Designing a Helical Minibinder for an Archaeal Glutaredoxin

The binder covered one helix of a glutaredoxin from Euryarchaeota, along with neighbouring strands and loops. This surface combined a nonpolar strip of methionines and aromatic rings with charged residues on either side.

Target sequence: MSLKDEMDFELRHVDGEIETDAVLFALSTCGWCKQTRMYLEMEEISYDYVYVDLTEGEEREKILAVLDKYNPDQSFPTLVLNDGKDVILGFEEEEIEAAVARA

Starting binder sequence: DEDEEELRRLLRRFLEFFLSEFEEFMKHAGSGGGPEDVEWFARFIEEQFEFFVEFMLRKLERRRRRRRRRRRRRRR

Predicted complex (target, then binder):
Amino acid sequence: MSLKDEMDFELRHVDGEIETDAVLFALSTCGWCKQTRMYLEMEEISYDYVYVDLTEGEEREKILAVLDKYNPDQSFPTLVLNDGKDVILGFEEEEIEAAVARA
Amino acid sequence: DEDEEELRRLLRRFLEFFLSEFEEFMKHAGSGGGPEDVEWFARFIEEQFEFFVEFMLRKLERRRRRRRRRRRRRRR
């Protein structure tokens, strides 16, 4: 059961030389979310993301249900990878580096 | 040189990031965004550019330290 199998909603994909299953739950107005995206891209780490504040209705409810499973506080950003084994809250370069090394 | 190629790669990534963010901004501004939205977006991008510059400087300094180590090892 892969992390992506739980995502019954649309995600934006960003390529990188280091392939991961990372999914970033974000807000379009959130500075830490943008910094997380830039860090991943500059380090060539692939990931998918969604700006939850730009969704609505049933799609948003599906996204928030998955987010709640990994982060009940539903704070942003939330980065999930390694089949859901690693959950990183906020912009944390060292934690991201460690989790990618485990992938 | 290696530093020039790394700088080009980082700048390309920042451009890709900016274009992605601009696309999202235009999708939401198309419903009647005003000058306040443009100012907010510009300020937001300036903050991201400052972050990018700091990251780039860290990457280049790490490369310079690696080059100094290799030169010391080869002078034996």
């Amino acid at each position: 059961m892969s992390l992506k199998d739980e995502m019954d909603f649309e995600l934006r994909h960003v390529d990188g030389e280091i392939e991961t299953d990372a999914v970033l739950f974000a807000l379009s107005t959130c500075g830490w979310c943008k910094q997380t995206r830039m860090y991943l891209e500059m380090e060539e780490i692939s990931y998918d993301y969604v700006y939850v504040d730009l969704t609505e209705g049933e799609e948003r409810e599906k996204i928030l249900a998955v987010l709640d499973k990994y982060n009940p506080d539903q704070s942003f950003p939330t980065l999930v990878l390694n089949d859901g084994k690693d959950v990183i809250l906020g912009f944390e370069e060292e934690e991201i580096e460690a989790a990618v090394a485990r992938a | 040189d290696e530093d020039e190629e790394e700088l080009r790669r980082l700048l390309r990534r920042f451009l890709e990031f900016f274009l992605s963010e601009f696309e999202e901004f235009m999708k939401h501004a198309g419903s009647g965004g005003g000058p306040e939205d443009v100012e907010w977006f510009a300020r937001f991008i300036e903050e991201q550019f400052e972050f990018f510059v700091e990251f780039m400087l860290r990457k280049l300094e790490r490369r310079r330290r690696r080059r100094r180590r290799r030169r010391r090892r080869r002078r034996r």

Every structure and effect on binding described here came from prediction, not from a laboratory test.

The 76-residue binder used two helices to cover the target's Met38 and Met42 with nonpolar side chains. Its charged residues paired with the target's Arg12, Lys34 and Arg37 on one side and with Glu43, Glu44 and Glu93 on the other. Each mutant was built from the running best, initially the starting design, and compared with it. All mutations were in the binder.

With L10I and F52L together, predicted affinity fell sharply. The binder's Leu10, in the first helix, and Phe52, in the second, had both rested against the target's Met42. Reshaping one and shrinking the other may have uncovered that methionine, but the mutant had no reliable pose in which to check.

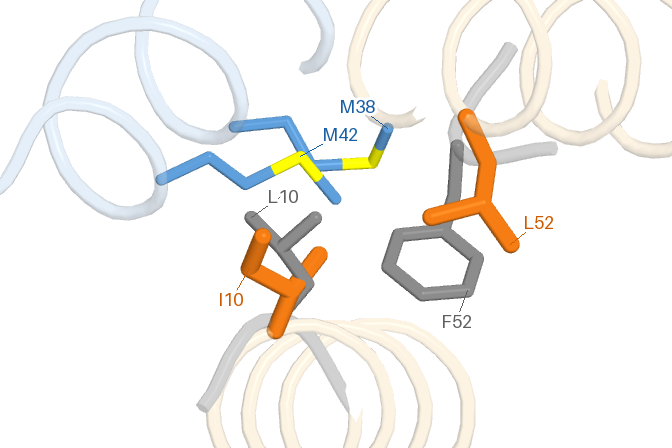
L10I and F52L near the target's Met38 and Met42, with old side chains gray, new ones orange and target residues blue. In every panel, a dashed line is a polar contact in that particular model; the text follows the consensus of the predictions, so the two can differ.

The predicted binding call for F17H was a loss. In the first helix, Phe17 had lain across the target's Lys34, Arg37 and Met38. Histidine gained a hydrogen bond to the target's Glu41 but left Lys34, and the binder's Ser20 lost its hydrogen bond to the target's Tyr49. The smaller, polar ring probably covered the methionine and the neighbouring hydrocarbon stems less well.

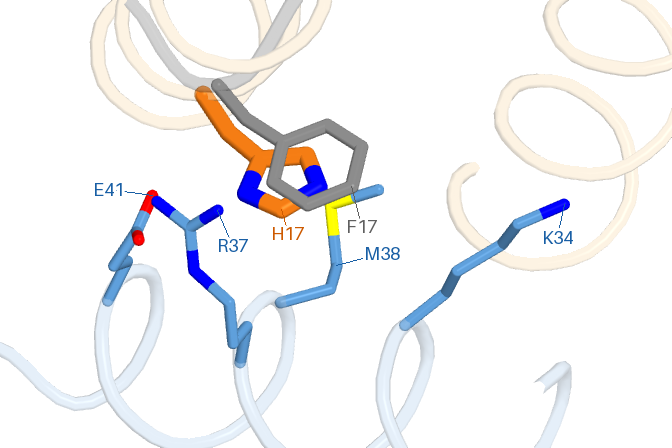
F17H beside the target's Lys34, Arg37, Met38 and Glu41.

Introducing H28W and F51R severely impaired predicted binding. The binder's His28 had touched the target's Leu54, while Phe51, in the second helix, had nestled among the target's Gln35, Met38 and Phe91. A charge in that largely nonpolar site was a plausible cause, though the pose was uncertain and the bulky tryptophan could also have contributed.

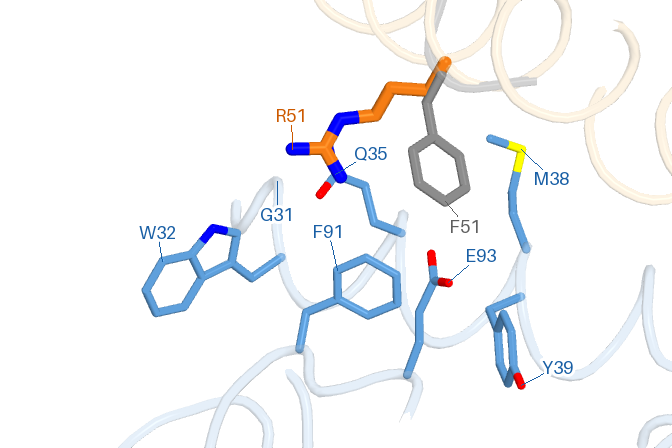
F51R laid onto the earlier design's pose, near the target's Gln35, Met38 and Phe91.

For L10M with F14I, predicted affinity diminished. These first-helix positions still touched the target's Met42 and Met38, respectively, and the binder's Met56 now reached Met42 too. However, the binder's Arg9 and Arg13 lost their hydrogen bonds to the target backbone, suggesting that the altered packing had shifted the helix.

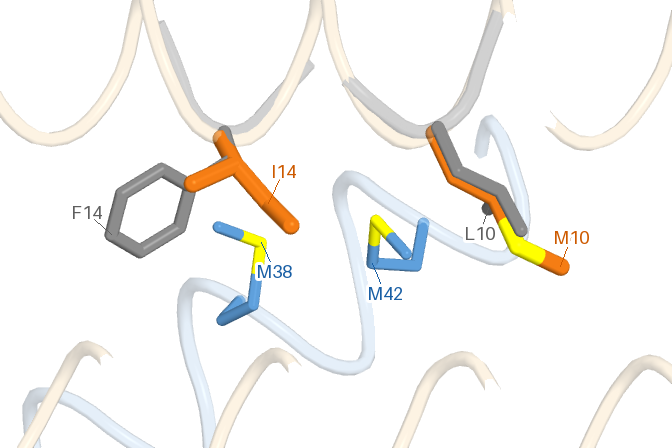
L10M and F14I against the target's Met38 and Met42.

The call for F14V, F51K and K59R was a large predicted loss. The mutations removed two binder rings from the target's Met38 and altered the salt-bridge partner of its Glu43. Arginine preserved that positive charge, so the lost rings seemed likelier causes, but no dependable pose emerged.

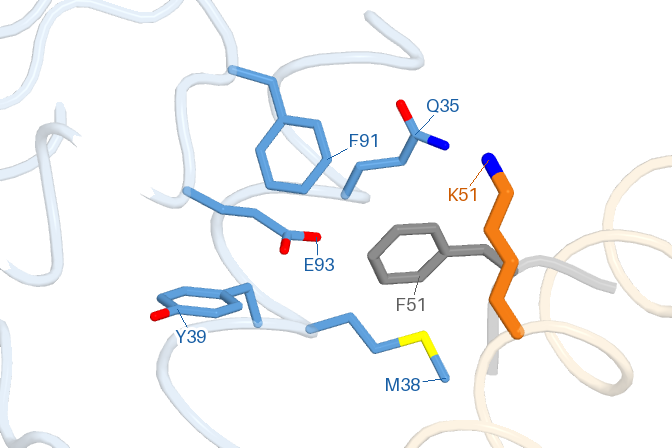
F51K near the target's Gln35, Met38 and Phe91.

Together, R9Q, E21Q and H28F greatly weakened predicted binding. The binder's Arg9 had paired with the target's Glu44, and its Glu21 with the target's Lys34 and Arg37. Glutamine can form hydrogen bonds but cannot replace a salt bridge. With the pose unresolved, these losses could not be separated from the change beside the target's Leu54.

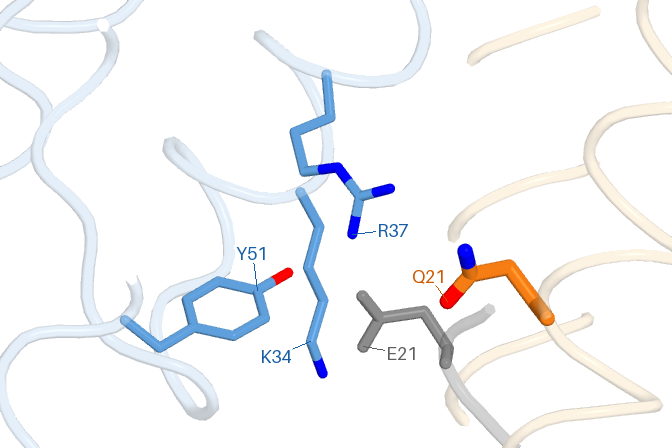
E21Q near the target's Lys34, Arg37 and Tyr51.

With E24I, predicted affinity improved greatly. Glu24, in the first helix, had formed a salt bridge with Arg12 on a target strand. Isoleucine instead pressed against both Arg12 and the target's Tyr51. An exposed salt bridge often contributes little because water competes for both charges, so covering the ring and the arginine's stem was probably worth more. This mutant became the running best.

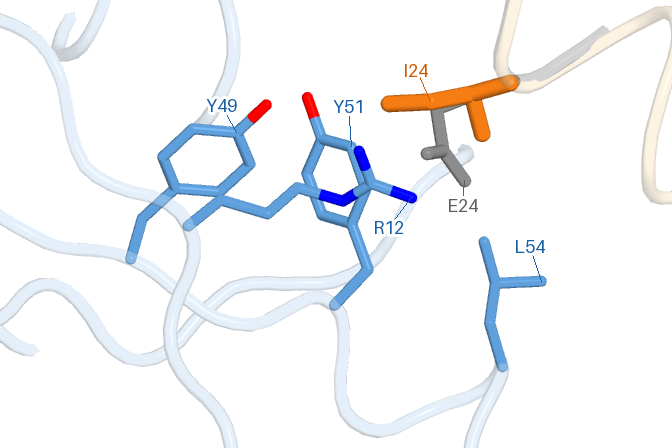
E24I among the target's Arg12, Tyr49, Tyr51 and Leu54.

The predicted call for F44L with Q48M was a gain. In the second helix, Leu44 kept the phenylalanine's contact with the target's Lys34, while Met48 retained Lys34 and Met38 and also reached the target's Gln35. A flexible, nonpolar side chain may have suited that surface better than an amide, although neither mutation was tried alone. Both were carried forward.

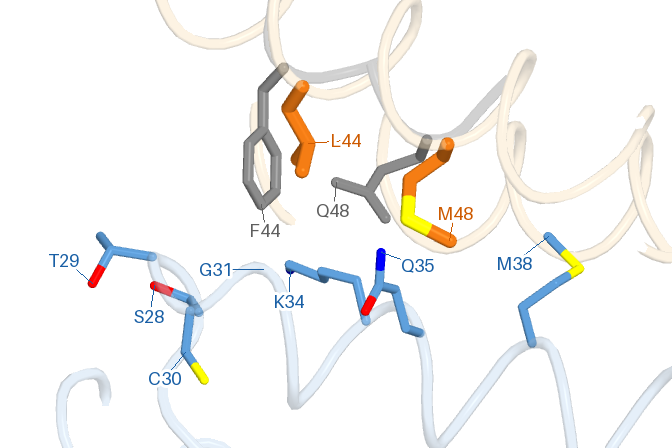
F44L and Q48M near the target's Lys34, Gln35 and Met38.

On its own, R13Q impaired predicted binding. In the first helix, Arg13 had formed a salt bridge with the target's Glu44 and hydrogen bonds to the backbone of its Asp15 and Glu41. Glutamine kept only the bond to Glu41, apparently lacking the reach and charge to span this acidic edge.

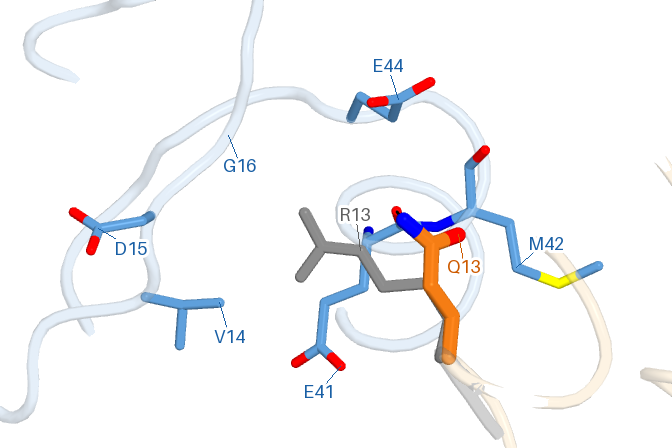
R13Q near the target's Asp15, Glu41 and Glu44.

Under F51I, predicted affinity dropped steeply. Isoleucine still touched the target's Gln35 and Met38 but no longer reached its Phe91. Being nonpolar was evidently not enough, and the site seemed to need the length and flat face of a ring.

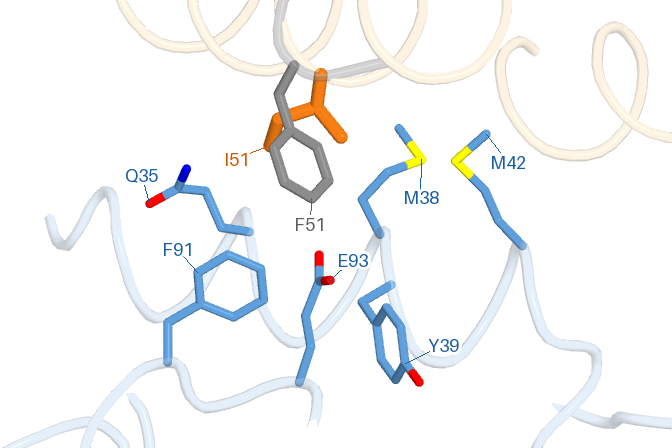
F51I beside the target's Gln35, Met38 and Phe91.

The call for I24L, H28A and R58N was a predicted loss. Leucine kept the target's Tyr51 but lost Arg12, alanine fell short of its Leu54, and asparagine gave up the salt bridge to its Glu93. Each mutation removed something at the rim of the interface, so none could be singled out.

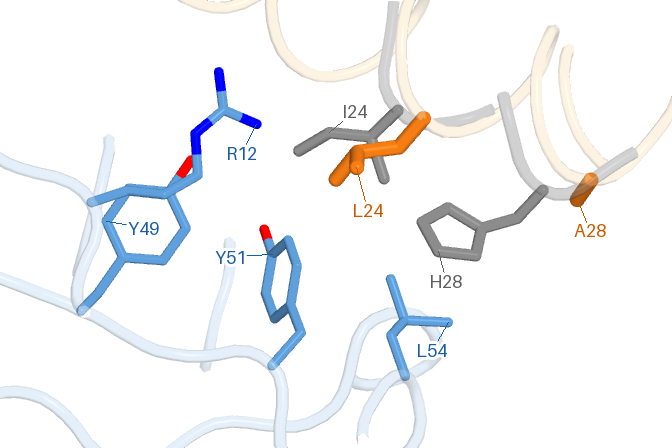
I24L and H28A near the target's Arg12, Tyr51 and Leu54.

Combining E21K and H28L badly impaired predicted binding and left no trustworthy pose. The binder's Glu21 had paired with the target's Lys34 and Arg37 and hydrogen-bonded to its Tyr51. Lysine there would probably have been repelled, though the replacement of His28 beside the target's Leu54 may also have mattered.

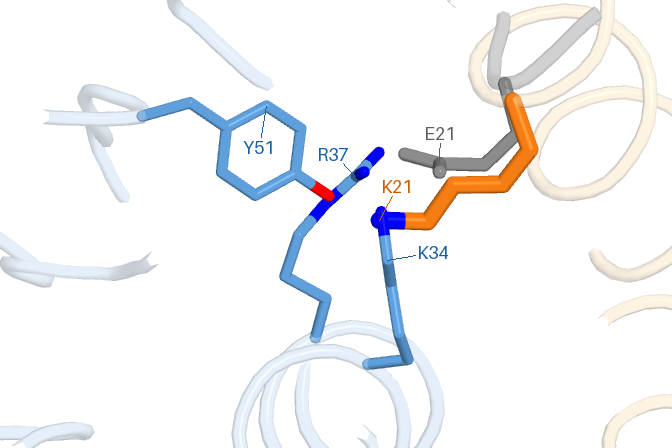
E21K laid onto the earlier design's pose, near the target's Lys34, Arg37 and Tyr51.

With F17A and R58Q, predicted affinity was much diminished. Alanine only grazed the target's Met38 and Glu41, and glutamine lost the salt bridge to its Glu93. The binder's Phe51 gained the target's Tyr39, but Glu21, Ile24 and Met48 of the binder each lost packing, suggesting that the interface had loosened around the missing ring.

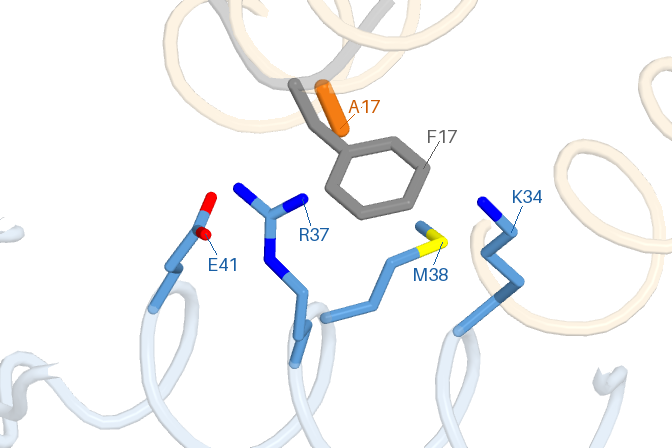
F17A near the target's Lys34, Arg37, Met38 and Glu41.

The predicted call for R13Y, F17M and K59R was a heavy loss. The mutant gave up the charge facing the target's Glu44 and the ring over its Met38, while keeping a positive charge at the position facing its Glu43. The first two changes echoed earlier losses, but the binder could not be placed reliably enough to assign a cause.

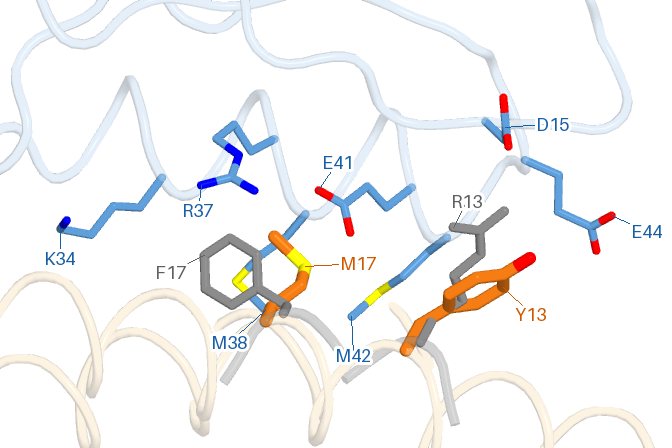
R13Y and F17M near the target's Asp15, Met38, Glu41 and Glu44.

Introducing F17N, S20T and E21P greatly impaired predicted binding, again without a credible pose. The binder's Ser20 had only brushed the target, but Phe17 and Glu21 had both engaged the target's Lys34 and Arg37. Besides removing that ring and charge, the mutant placed a proline within the first helix, which may have distorted it.

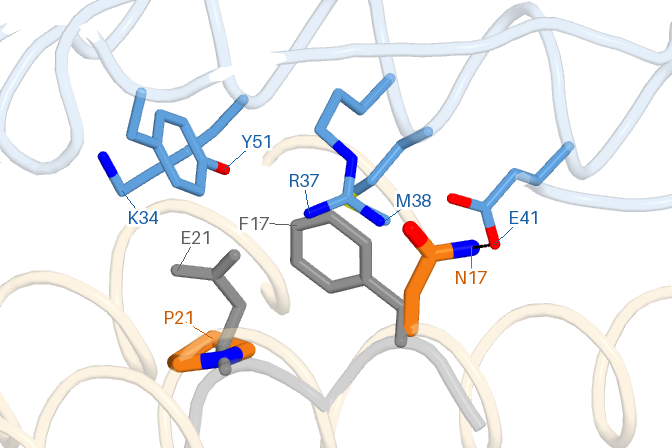
F17N and E21P near the target's Lys34, Arg37, Met38 and Tyr51.

With F18M, D37Q and F55L, predicted affinity improved. Binder positions 18 and 37 made no lasting target contact before or after. In the second helix, Leu55 kept the target's Tyr39 and Met42 and exchanged Glu43 for Met38, while the binder's Trp40 left the target's Thr29. Leucine may have fitted the methionine strip better, but indirect effects of the other mutations remained possible. All three joined the running best.

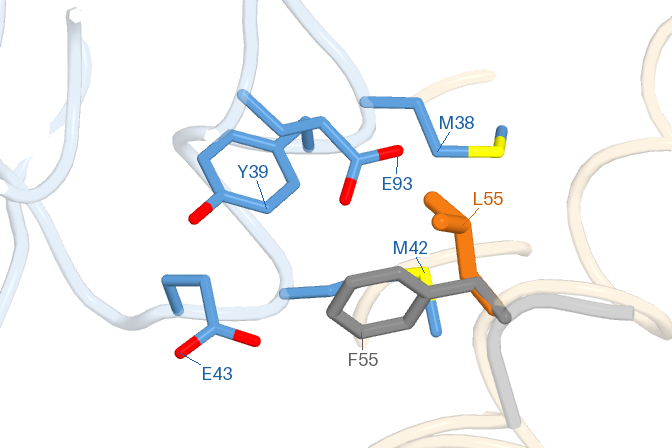
F55L against the target's Met38, Tyr39 and Met42.

The call for E21F, M48V and F51Q was a large predicted loss. The binder's Phe21 touched the target's Lys34 but could form no salt bridges, and Val48 scarcely reached its Met38. The binder's Gln51 hydrogen-bonded to the backbone of the target's Gln35 but lost Phe91. That bond and a new salt bridge from the binder's Lys59 to the target's Glu44 apparently could not compensate.

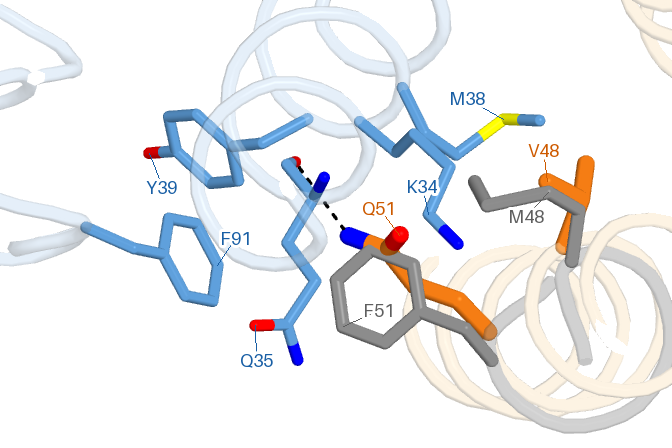
M48V and F51Q near the target's Gln35, Met38 and Phe91.

Together, R13K, F17Y and I24K weakened predicted binding. The binder's Lys13 kept the salt bridge to the target's Glu44 but lost the backbone bond to Asp15. Tyr17 preserved the ring's contacts and added a hydrogen bond to the backbone of the target's Lys34. Lys24 brought a positive charge close to the target's Arg12 and Arg37, a plausible but unisolated cause of the loss.

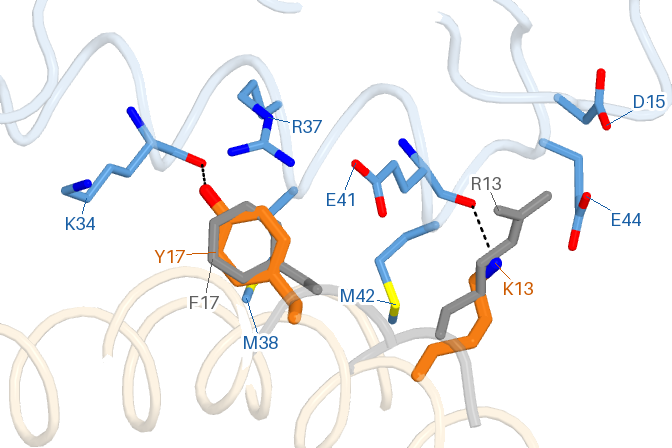
R13K and F17Y near the target's Asp15, Lys34, Met38 and Glu44.

The best design overall carried F18M, E24I, D37Q, F44L, Q48M and F55L. It had a confidently modelled interface and was predicted to bind far better than the start.

Final binder sequence: DEDEEELRRLLRRFLEFMLSEFEIFMKHAGSGGGPEQVEWFARLIEEMFEFFVELMLRKLERRRRRRRRRRRRRRR

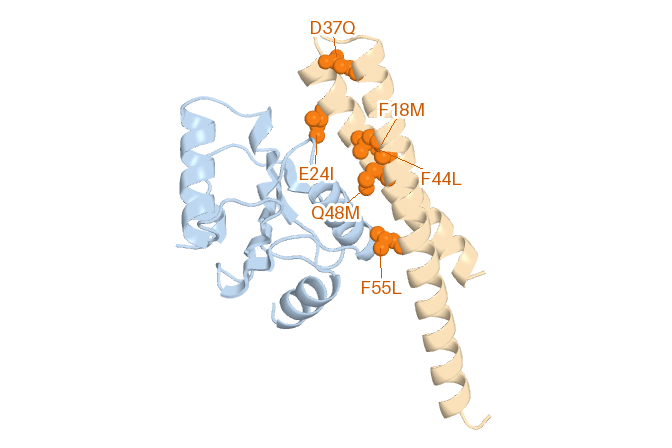
The final complex, with the target pale blue, the binder pale orange and the mutated side chains as orange spheres.

For this target, the predictions favored a nonpolar core over its Met38 and Met42. The clearest needs were phenylalanine at binder position 51, reaching the target's Phe91, and a large ring at position 17, with phenylalanine preferred to histidine. Leu10, Phe14 and Phe52 of the binder completed the core, joined by Met48 and Leu55, though these were only varied in combinations. Isoleucine at position 24, against the target's Arg12 and Tyr51, gave the largest predicted gain.

Around that core, the predictions favored complementary charge, most directly the binder's Arg13 at the acidic edge near the target's Glu44. Combined mutants also supported keeping the binder's Glu21 opposite the target's Lys34 and Arg37, and its Arg58 opposite the target's Glu93. They argued against small or polar replacements at positions 17 and 51, positive charge at 21 or 24, and proline within the first helix.